# Mutating a minibinder against an SDR family oxidoreductase

The target is an SDR family NAD(P)-dependent oxidoreductase from Actinomycetes.

Target sequence: MIETMTPTGAVALVTGANRGIGLQVARQLAERGMTVLLGARDPERGRAAADEVRATGADAHPVALDVTDPATVRRTPSWIEERFGRLDVLVNNAGLGEDLGHRPSTVDVDRVRAIFETNVLGVLTVTNAVLPLLSPAPEPSA

Starting binder sequence: SSSRFELNIIVRDGDNLFPLRIVLDDADAIVDLTIEPDGNTLTVTVVTRDGQIIVTVPRKDDD

Here is the predicted structure of the unmutated complex.
């Protein structure tokens, strides 16, 4: 089978993709032929992660994206549209993984707030921001 | 203990969106992740050291 050099594969955005589960997700999707956008709050770590995935020959690109920073979230859809023209998969992985097993008597309200802001509000914020790319508005005609 | 991670995946297939929630038990390593449209189904498979999670949804109710 010979693939043409012009077809673009599906485009996926993975949040929190500079390490851990997010990077593993990004790597696997990219190795399956998707163009993968690695969202990371730290641009240098995001670039390093994208370079690691590209070293396998995959099509991977870093994007500075902090799901708790509205400015980075707001600019991401335009960045995707301008460079790739589509978005087919969103993986919401950015989050503060926290085992609250020792939390009953020592839970810090600021830590709980940060977890909520990242894991709940961040997911909603990113999803709403890129939703138009995932599901283009229906045409006005019936 | 059971630490749980949640991957929230939204897959676009044509004009349809498929929101998938994949719950992982303390997954340190994903060995494989596939998103496969296959005929009338969309299957997302997450393979970890400890097992796999498969979510299959109909893509469209075709004739």
């Amino acid at each position: 089978m010979i693939e043409t050099m012009t077809p673009t594969g599906a485009v996926a955005l993975v949040t929190g993709a500079n390490r851990g589960i997010g990077l593993q997700v990004a790597r696997q999707l990219a190795e399956r032929g998707m163009t993968v956008l690695l969202g990371a709050r730290d641009p240098e770590r995001g670039r390093a992660a994208a370079d690691e995935v590209r070293a396998t020959g995959a099509d991977a690109h870093p994007v500075a994206l902090d799901v708790t920073d509205p400015a980075t979230v707001r600019r991401t859809p335009s960045w995707i549209e301008e460079r790739f023209g589509r978005l087919d998969v969103l993986v919401n992985n950015a989050g503060l993984g926290e085992d609250l097993g020792h939390r009953p008597s020592t839970v810090d309200v600021d830590r709980v707030r940060a977890i909520f802001e990242t894991n709940v509000l961040g997911v909603l914020t990113v999803t709403n921001a890129v939703l138009p790319l995932l599901s283009p508005a229906p045409e006005p005609s019936a | 203990s059971s630490s749980r991670f949640e991957l929230n995946i939204i897959v676009r297939d044509g004009d349809n969106l498929f929101p998938l929630r994949i719950v992982l038990d303390d997954a340190d390593a994903i060995v494989d992740l596939t998103i496969e449209p296959d005929g009338n189904t969309l299957t997302v498979t997450v393979v970890t050291r400890d097992g796999q999670i498969i979510v299959t949804v109909p893509r469209k109710d075709d004739d």

All structures and outcomes here are computed rather than measured, so real binding may differ.

## L17K

Binder L17, on the second strand, rests against target L134 and is mutated to lysine. The variant ranks worse than the starting design, which remains the reference, the best design so far. The model cannot place the variant reliably, plausibly because a charged side chain is a poor partner for the target's leucine.

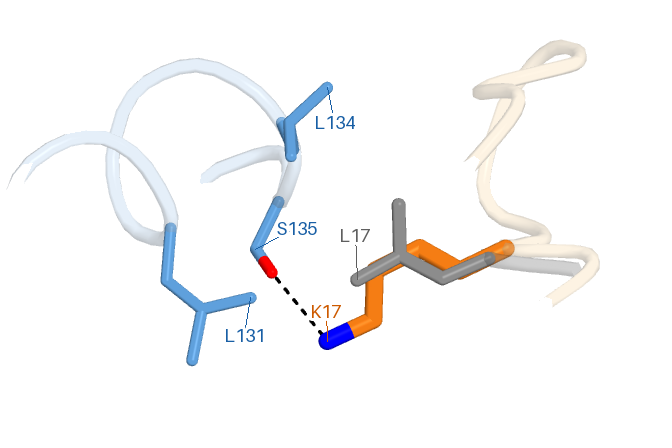
L17K beside target L131, L134 and S135, with the old side chain gray, the new one orange and target residues blue. The close-ups each come from a single predicted structure, whose polar contacts are dashed; the discussion ignores those that don't recur across predictions.

## A27L

A27 sits in a binder loop and only grazes target I21. Leucine here is predicted to be tolerated, with no real change in rank, and is not carried forward. It finds no consistent contact with the target, so its extra hydrophobic surface seems to go unused.

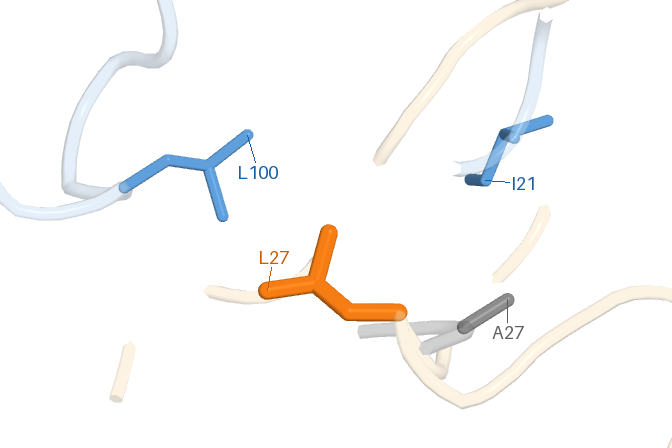
A27L with target I21 and L100.

## E6K, R12E and D32I

On the binder's first strand, E6 brushes target N92, while R12 pairs its backbone with target D88 and lies against D88, L134 and P136. Binder D32, on the third strand, forms a salt bridge with target R32. Together, E6K, R12E and D32I are computed to be unfavorable and are dropped.

No dependable binding mode emerges. Placing a negative charge beside target D88 and removing the salt bridge could both hurt, but their effects cannot be separated.

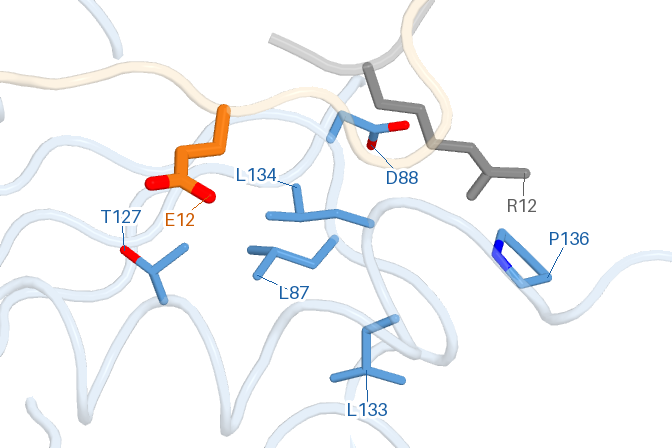
R12E overlaid on the reference pose, near target D88, L134 and P136.

## T34A

Binder T34, on the third strand, lies against target R32. Trimming it to alanine gives a better predicted binder, which becomes the reference.

A34 still touches target R32, and that arginine gains a salt bridge with binder E36 and a hydrogen bond to the backbone of binder L33. Binder A27 also settles against target I21. The smaller side chain may give the arginine room to reach its new partners.

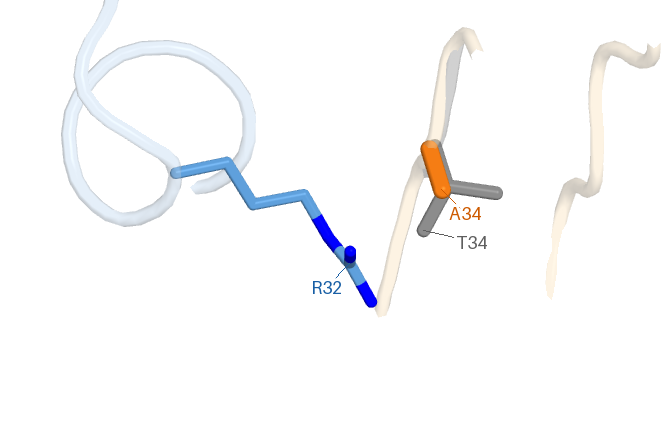
T34A next to target R32.

## R12Q

In the new reference, binder R12 forms a salt bridge and backbone pairing with target D88, hydrogen-bonds to the backbone of L87 and touches L134, although the like-charged R86 is close. With glutamine in its place the design ranks worse, so arginine stays.

The variant's position on the target is uncertain. Glutamine can hydrogen-bond but is shorter and neutral, which suggests that pairing with D88 is worth more than relief from R86.

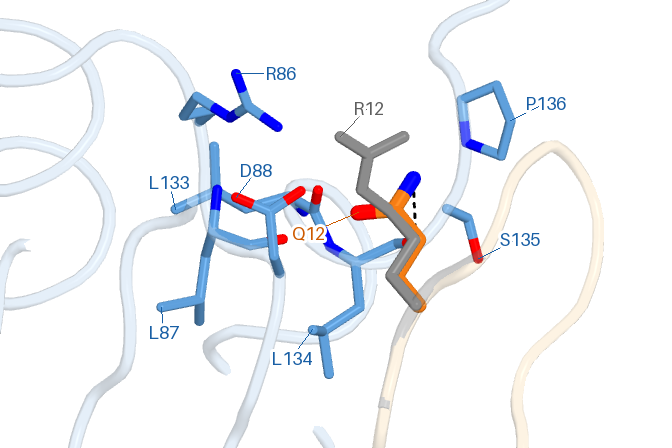
R12Q among target R86, L87, D88 and L134.

## L33H

Binder L33, on the third strand, nestles against V25 and L29 of a target helix, and its backbone hydrogen-bonds to target R32. Histidine here is predicted to be severely damaging and is discarded. The model finds no convincing complex, probably because a polar ring suits this aliphatic surface poorly.

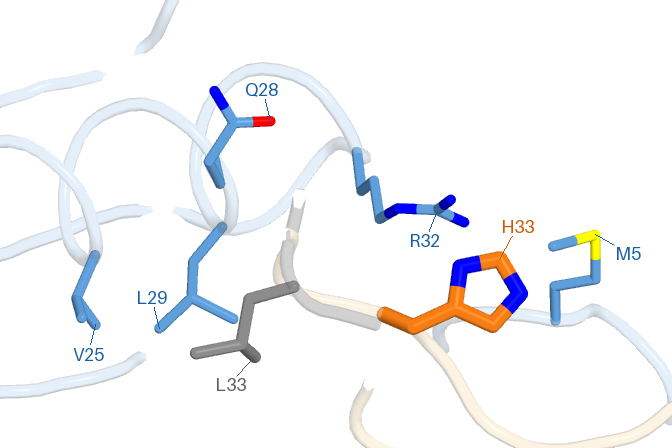
L33H overlaid on the reference pose, with target V25, Q28, L29 and R32.

## L33Q

The same leucine, in contact with target V25 and L29, now becomes glutamine. This variant is a far poorer predicted binder, again without a reliable placement, and the reference is unchanged. Glutamine is flexible and near leucine in size, so the two results point to polarity as the shared problem: covering polar atoms without hydrogen-bond partners is costly.

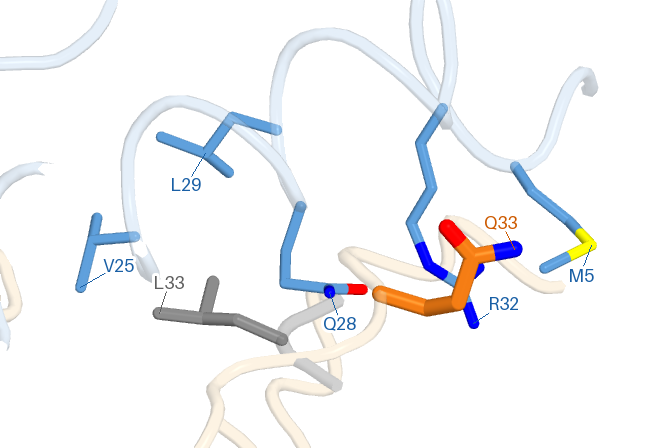
L33Q overlaid on the reference pose, facing target V25, Q28, L29 and R32.

## L17I

Binder L17, the neighbor of target L134, is swapped for its isomer isoleucine. The design ranks about the same, and leucine is retained. I17 preserves the L134 contact, suggesting that this site accepts either branching pattern in an aliphatic side chain of this size.

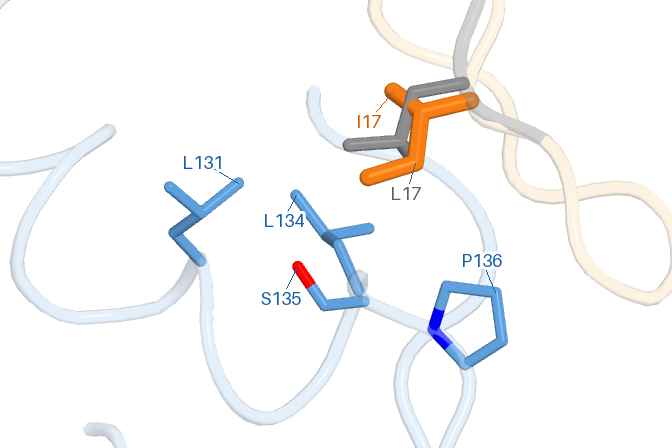
L17I near target L131, L134, S135 and P136.

## A27P

Since T34A, binder A27 leans on target I21 and makes a backbone hydrogen bond to target Q24. Proline at this position is computed to be unfavorable and is not kept.

The model is unsure where the variant sits. As leucine was tolerated earlier, the backbone is a likelier cause than size: proline lacks an amide hydrogen and restricts the shapes a loop can take.

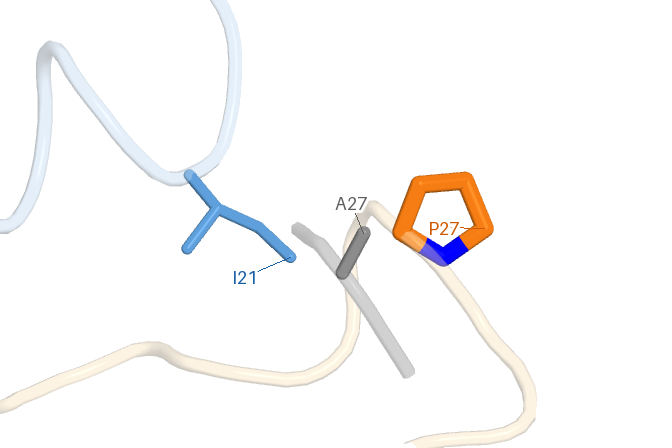
A27P beside target I21.

## E6D, A29I and E36N

Binder E6 and the loop residue A29 make only glancing contact with target N92 and Q24, respectively, while binder E36 forms a salt bridge with target R32. The combination of E6D, A29I and E36N ranks far worse and is set aside.

It yields no trustworthy complex. Neutral asparagine cannot maintain the salt bridge, making E36N a reasonable suspect, but this variant does not isolate it.

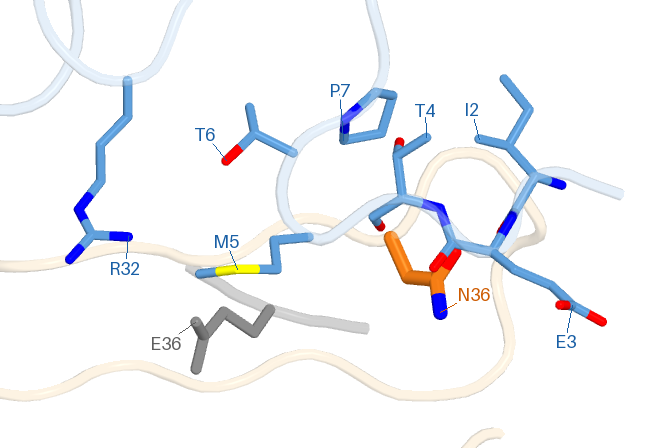
E36N overlaid on the reference pose, with target R32 and the target's N-terminal residues I2 to P7.

## F5Q

Binder F5, on the first strand, lies against target I21. Its replacement by glutamine is predicted to be advantageous, and the variant becomes the reference. Q5 still touches I21, so an aromatic ring appears unnecessary for that contact. The contacts alone do not explain the gain.

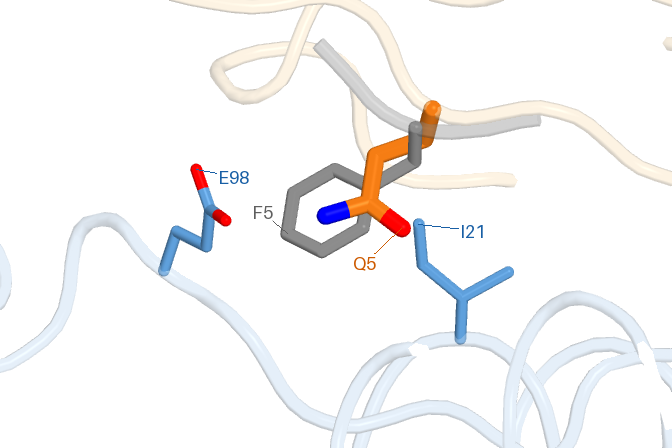
F5Q with target I21 and E98.

## V31E

Binder V31, on the third strand, hydrogen-bonds through its backbone to target Q28. Glutamate here is computed to be favorable and joins T34A and F5Q in the reference.

E31 loses that hydrogen bond and only skims Q28, so no new contact accounts for the result. One possibility is that the side chain faces solvent, where a charge is more at home than valine.

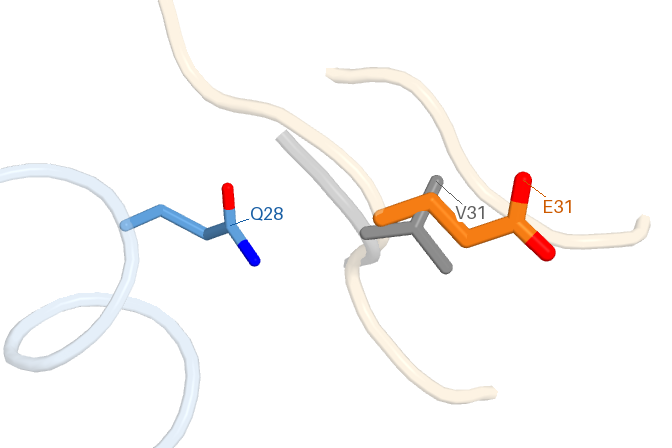
V31E next to target Q28.

## I35T

Binder I35, also on the third strand, touches both L29 on the target helix and V89 on a target strand. Threonine makes the design a much poorer predicted binder, and isoleucine stays.

The variant has no well-defined position on the target. Threonine keeps the β-branch but is smaller and carries a hydroxyl, so it probably fills this hydrophobic space badly.

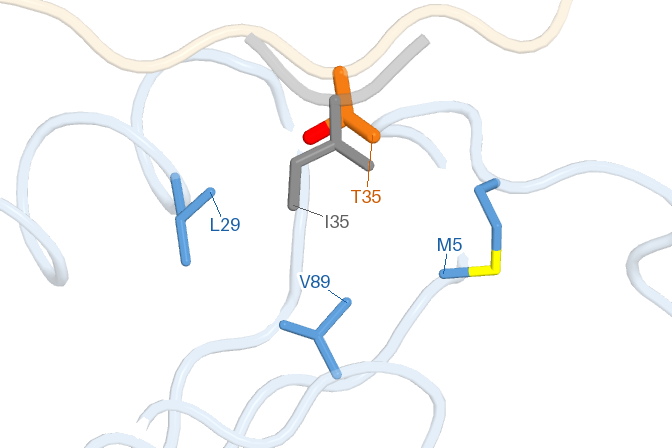
I35T overlaid on the reference pose, near target M5, L29 and V89.

## L17F

Binder L17, still against target L134, is enlarged to phenylalanine. The variant ranks worse and is not adopted.

F17 contacts target L131 and S135 instead of L134, while binder I10 picks up target T127. Taken with lysine and isoleucine, this suggests that hydrophobicity is not enough: the side chain must also have the size and shape to sit on L134.

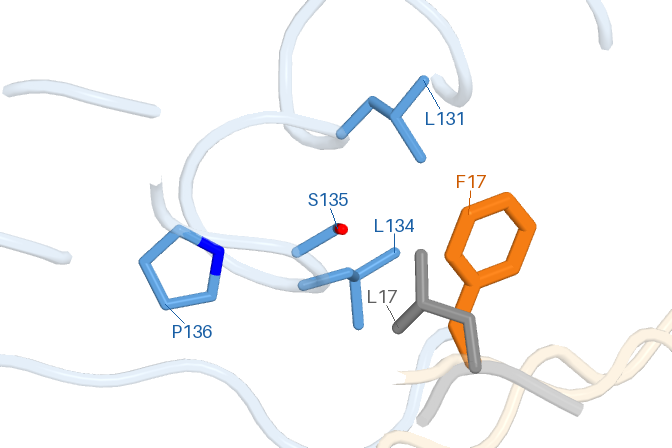
L17F among target L131, L134, S135 and P136.

## S3R, A29I and L33I

In the binder's loops, S3 lightly touches target G97 and E98, and A29 grazes target Q24. Binder L33 rests on target V25 and L29. The set S3R, A29I and L33I is predicted to be strongly advantageous and becomes the reference.

R3 lies along target E98 and forms a salt bridge with it, whereas I29 remains marginal. I33 keeps the leucine's contacts, including the backbone bond to target R32, and adds target Q28. The backbones of binder D28 and I30 gain hydrogen bonds to target Q24 and Q28, respectively, although binder I35 loses target L29.

The new charge pair and a closer fit along the helix are both plausible causes, and no single mutation can take the credit. A29I also appeared with E6D and E36N, so it does not rule out a good design.

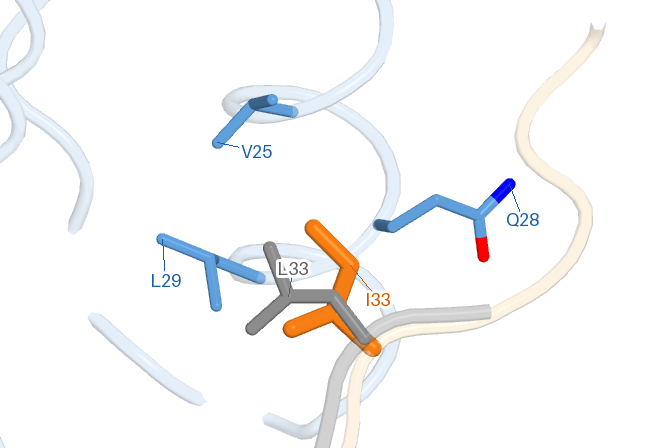
L33I against target V25, Q28 and L29.

## L7W

Binder L7, on the first strand, contacts target I21 and N93. Tryptophan here is computed to be highly unfavorable, and the reference stands.

W7 touches target I21 and V25 and hydrogen-bonds to N93, and binder N8 reaches target V123. However, binder Q5 and L24 both lose target I21. The bulky ring seems to win its own contacts by displacing its neighbors.

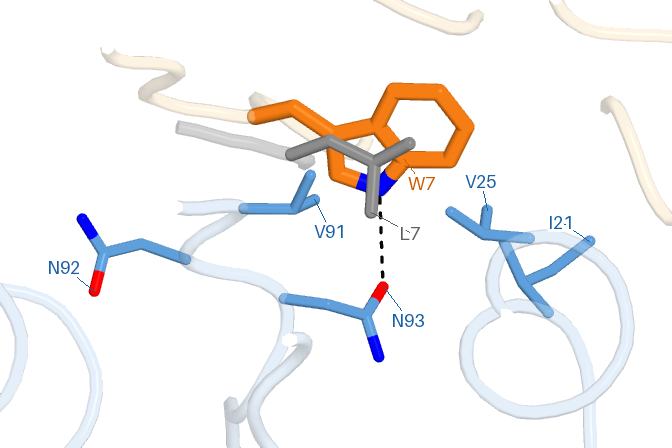
L7W with target I21, V25, V91, N92 and N93.

## R12I

Binder R12, with its salt bridge to target D88 and hydrogen bond to the target L87 backbone, is changed to isoleucine. The variant ranks far worse and is rejected.

I12 retains the backbone pairing with D88 and still touches D88 and L134, but both polar side-chain interactions vanish. Nearby, binder L7 gains target V25, I10 trades target L134 for L90, and V11 loses target V89. As with glutamine, the likely lesson is that this site needs arginine's charge and reach.

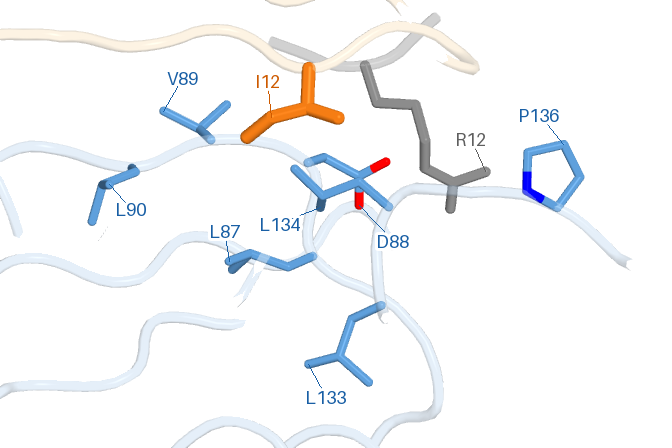
R12I near target L87, D88, V89 and L134.

## What this target wants from a binder

The best design overall carries S3R, F5Q, A29I, V31E, L33I and T34A. It is a far better predicted binder than the starting design, and its interface is modelled with confidence.

Final binder sequence: SSRRQELNIIVRDGDNLFPLRIVLDDADIIEDIAIEPDGNTLTVTVVTRDGQIIVTVPRKDDD

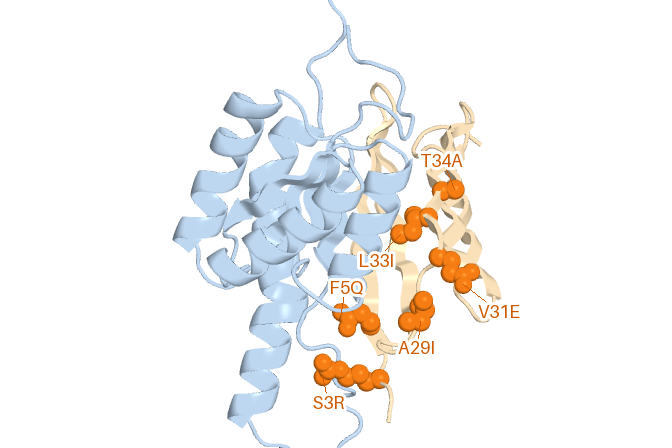
The whole final complex, with the target pale blue, the binder pale orange and side chains that differ from the start as orange spheres.

The predictions favor a binder that extends the target's β-sheet, with the backbones of binder N8, I10 and R12 paired to target N92, L90 and D88. Medium-sized aliphatic side chains surround this pairing: binder L7, L24 and I30 on target I21, I9 on V91, V11 and I35 on V89, and I10 and L17 on L134. Binder position 33 suits isoleucine or leucine against target V25 and L29.

At the margins, the predictions favor complementary charges. Arginine at binder position 12, facing target D88, is the best supported, while the pairs of binder R3 with target E98 and binder D32 with target R32 were never tested alone. Alanine is preferred over threonine at binder position 34, and polar residues do well at 5 and 31, with Q5 hydrogen-bonding to target N93 in the final model.

The predictions argue against polar side chains at binder positions 33 and 35, lysine at 17, aromatic bulk at 7 or 17, proline at 27, and giving up the arginine at 12.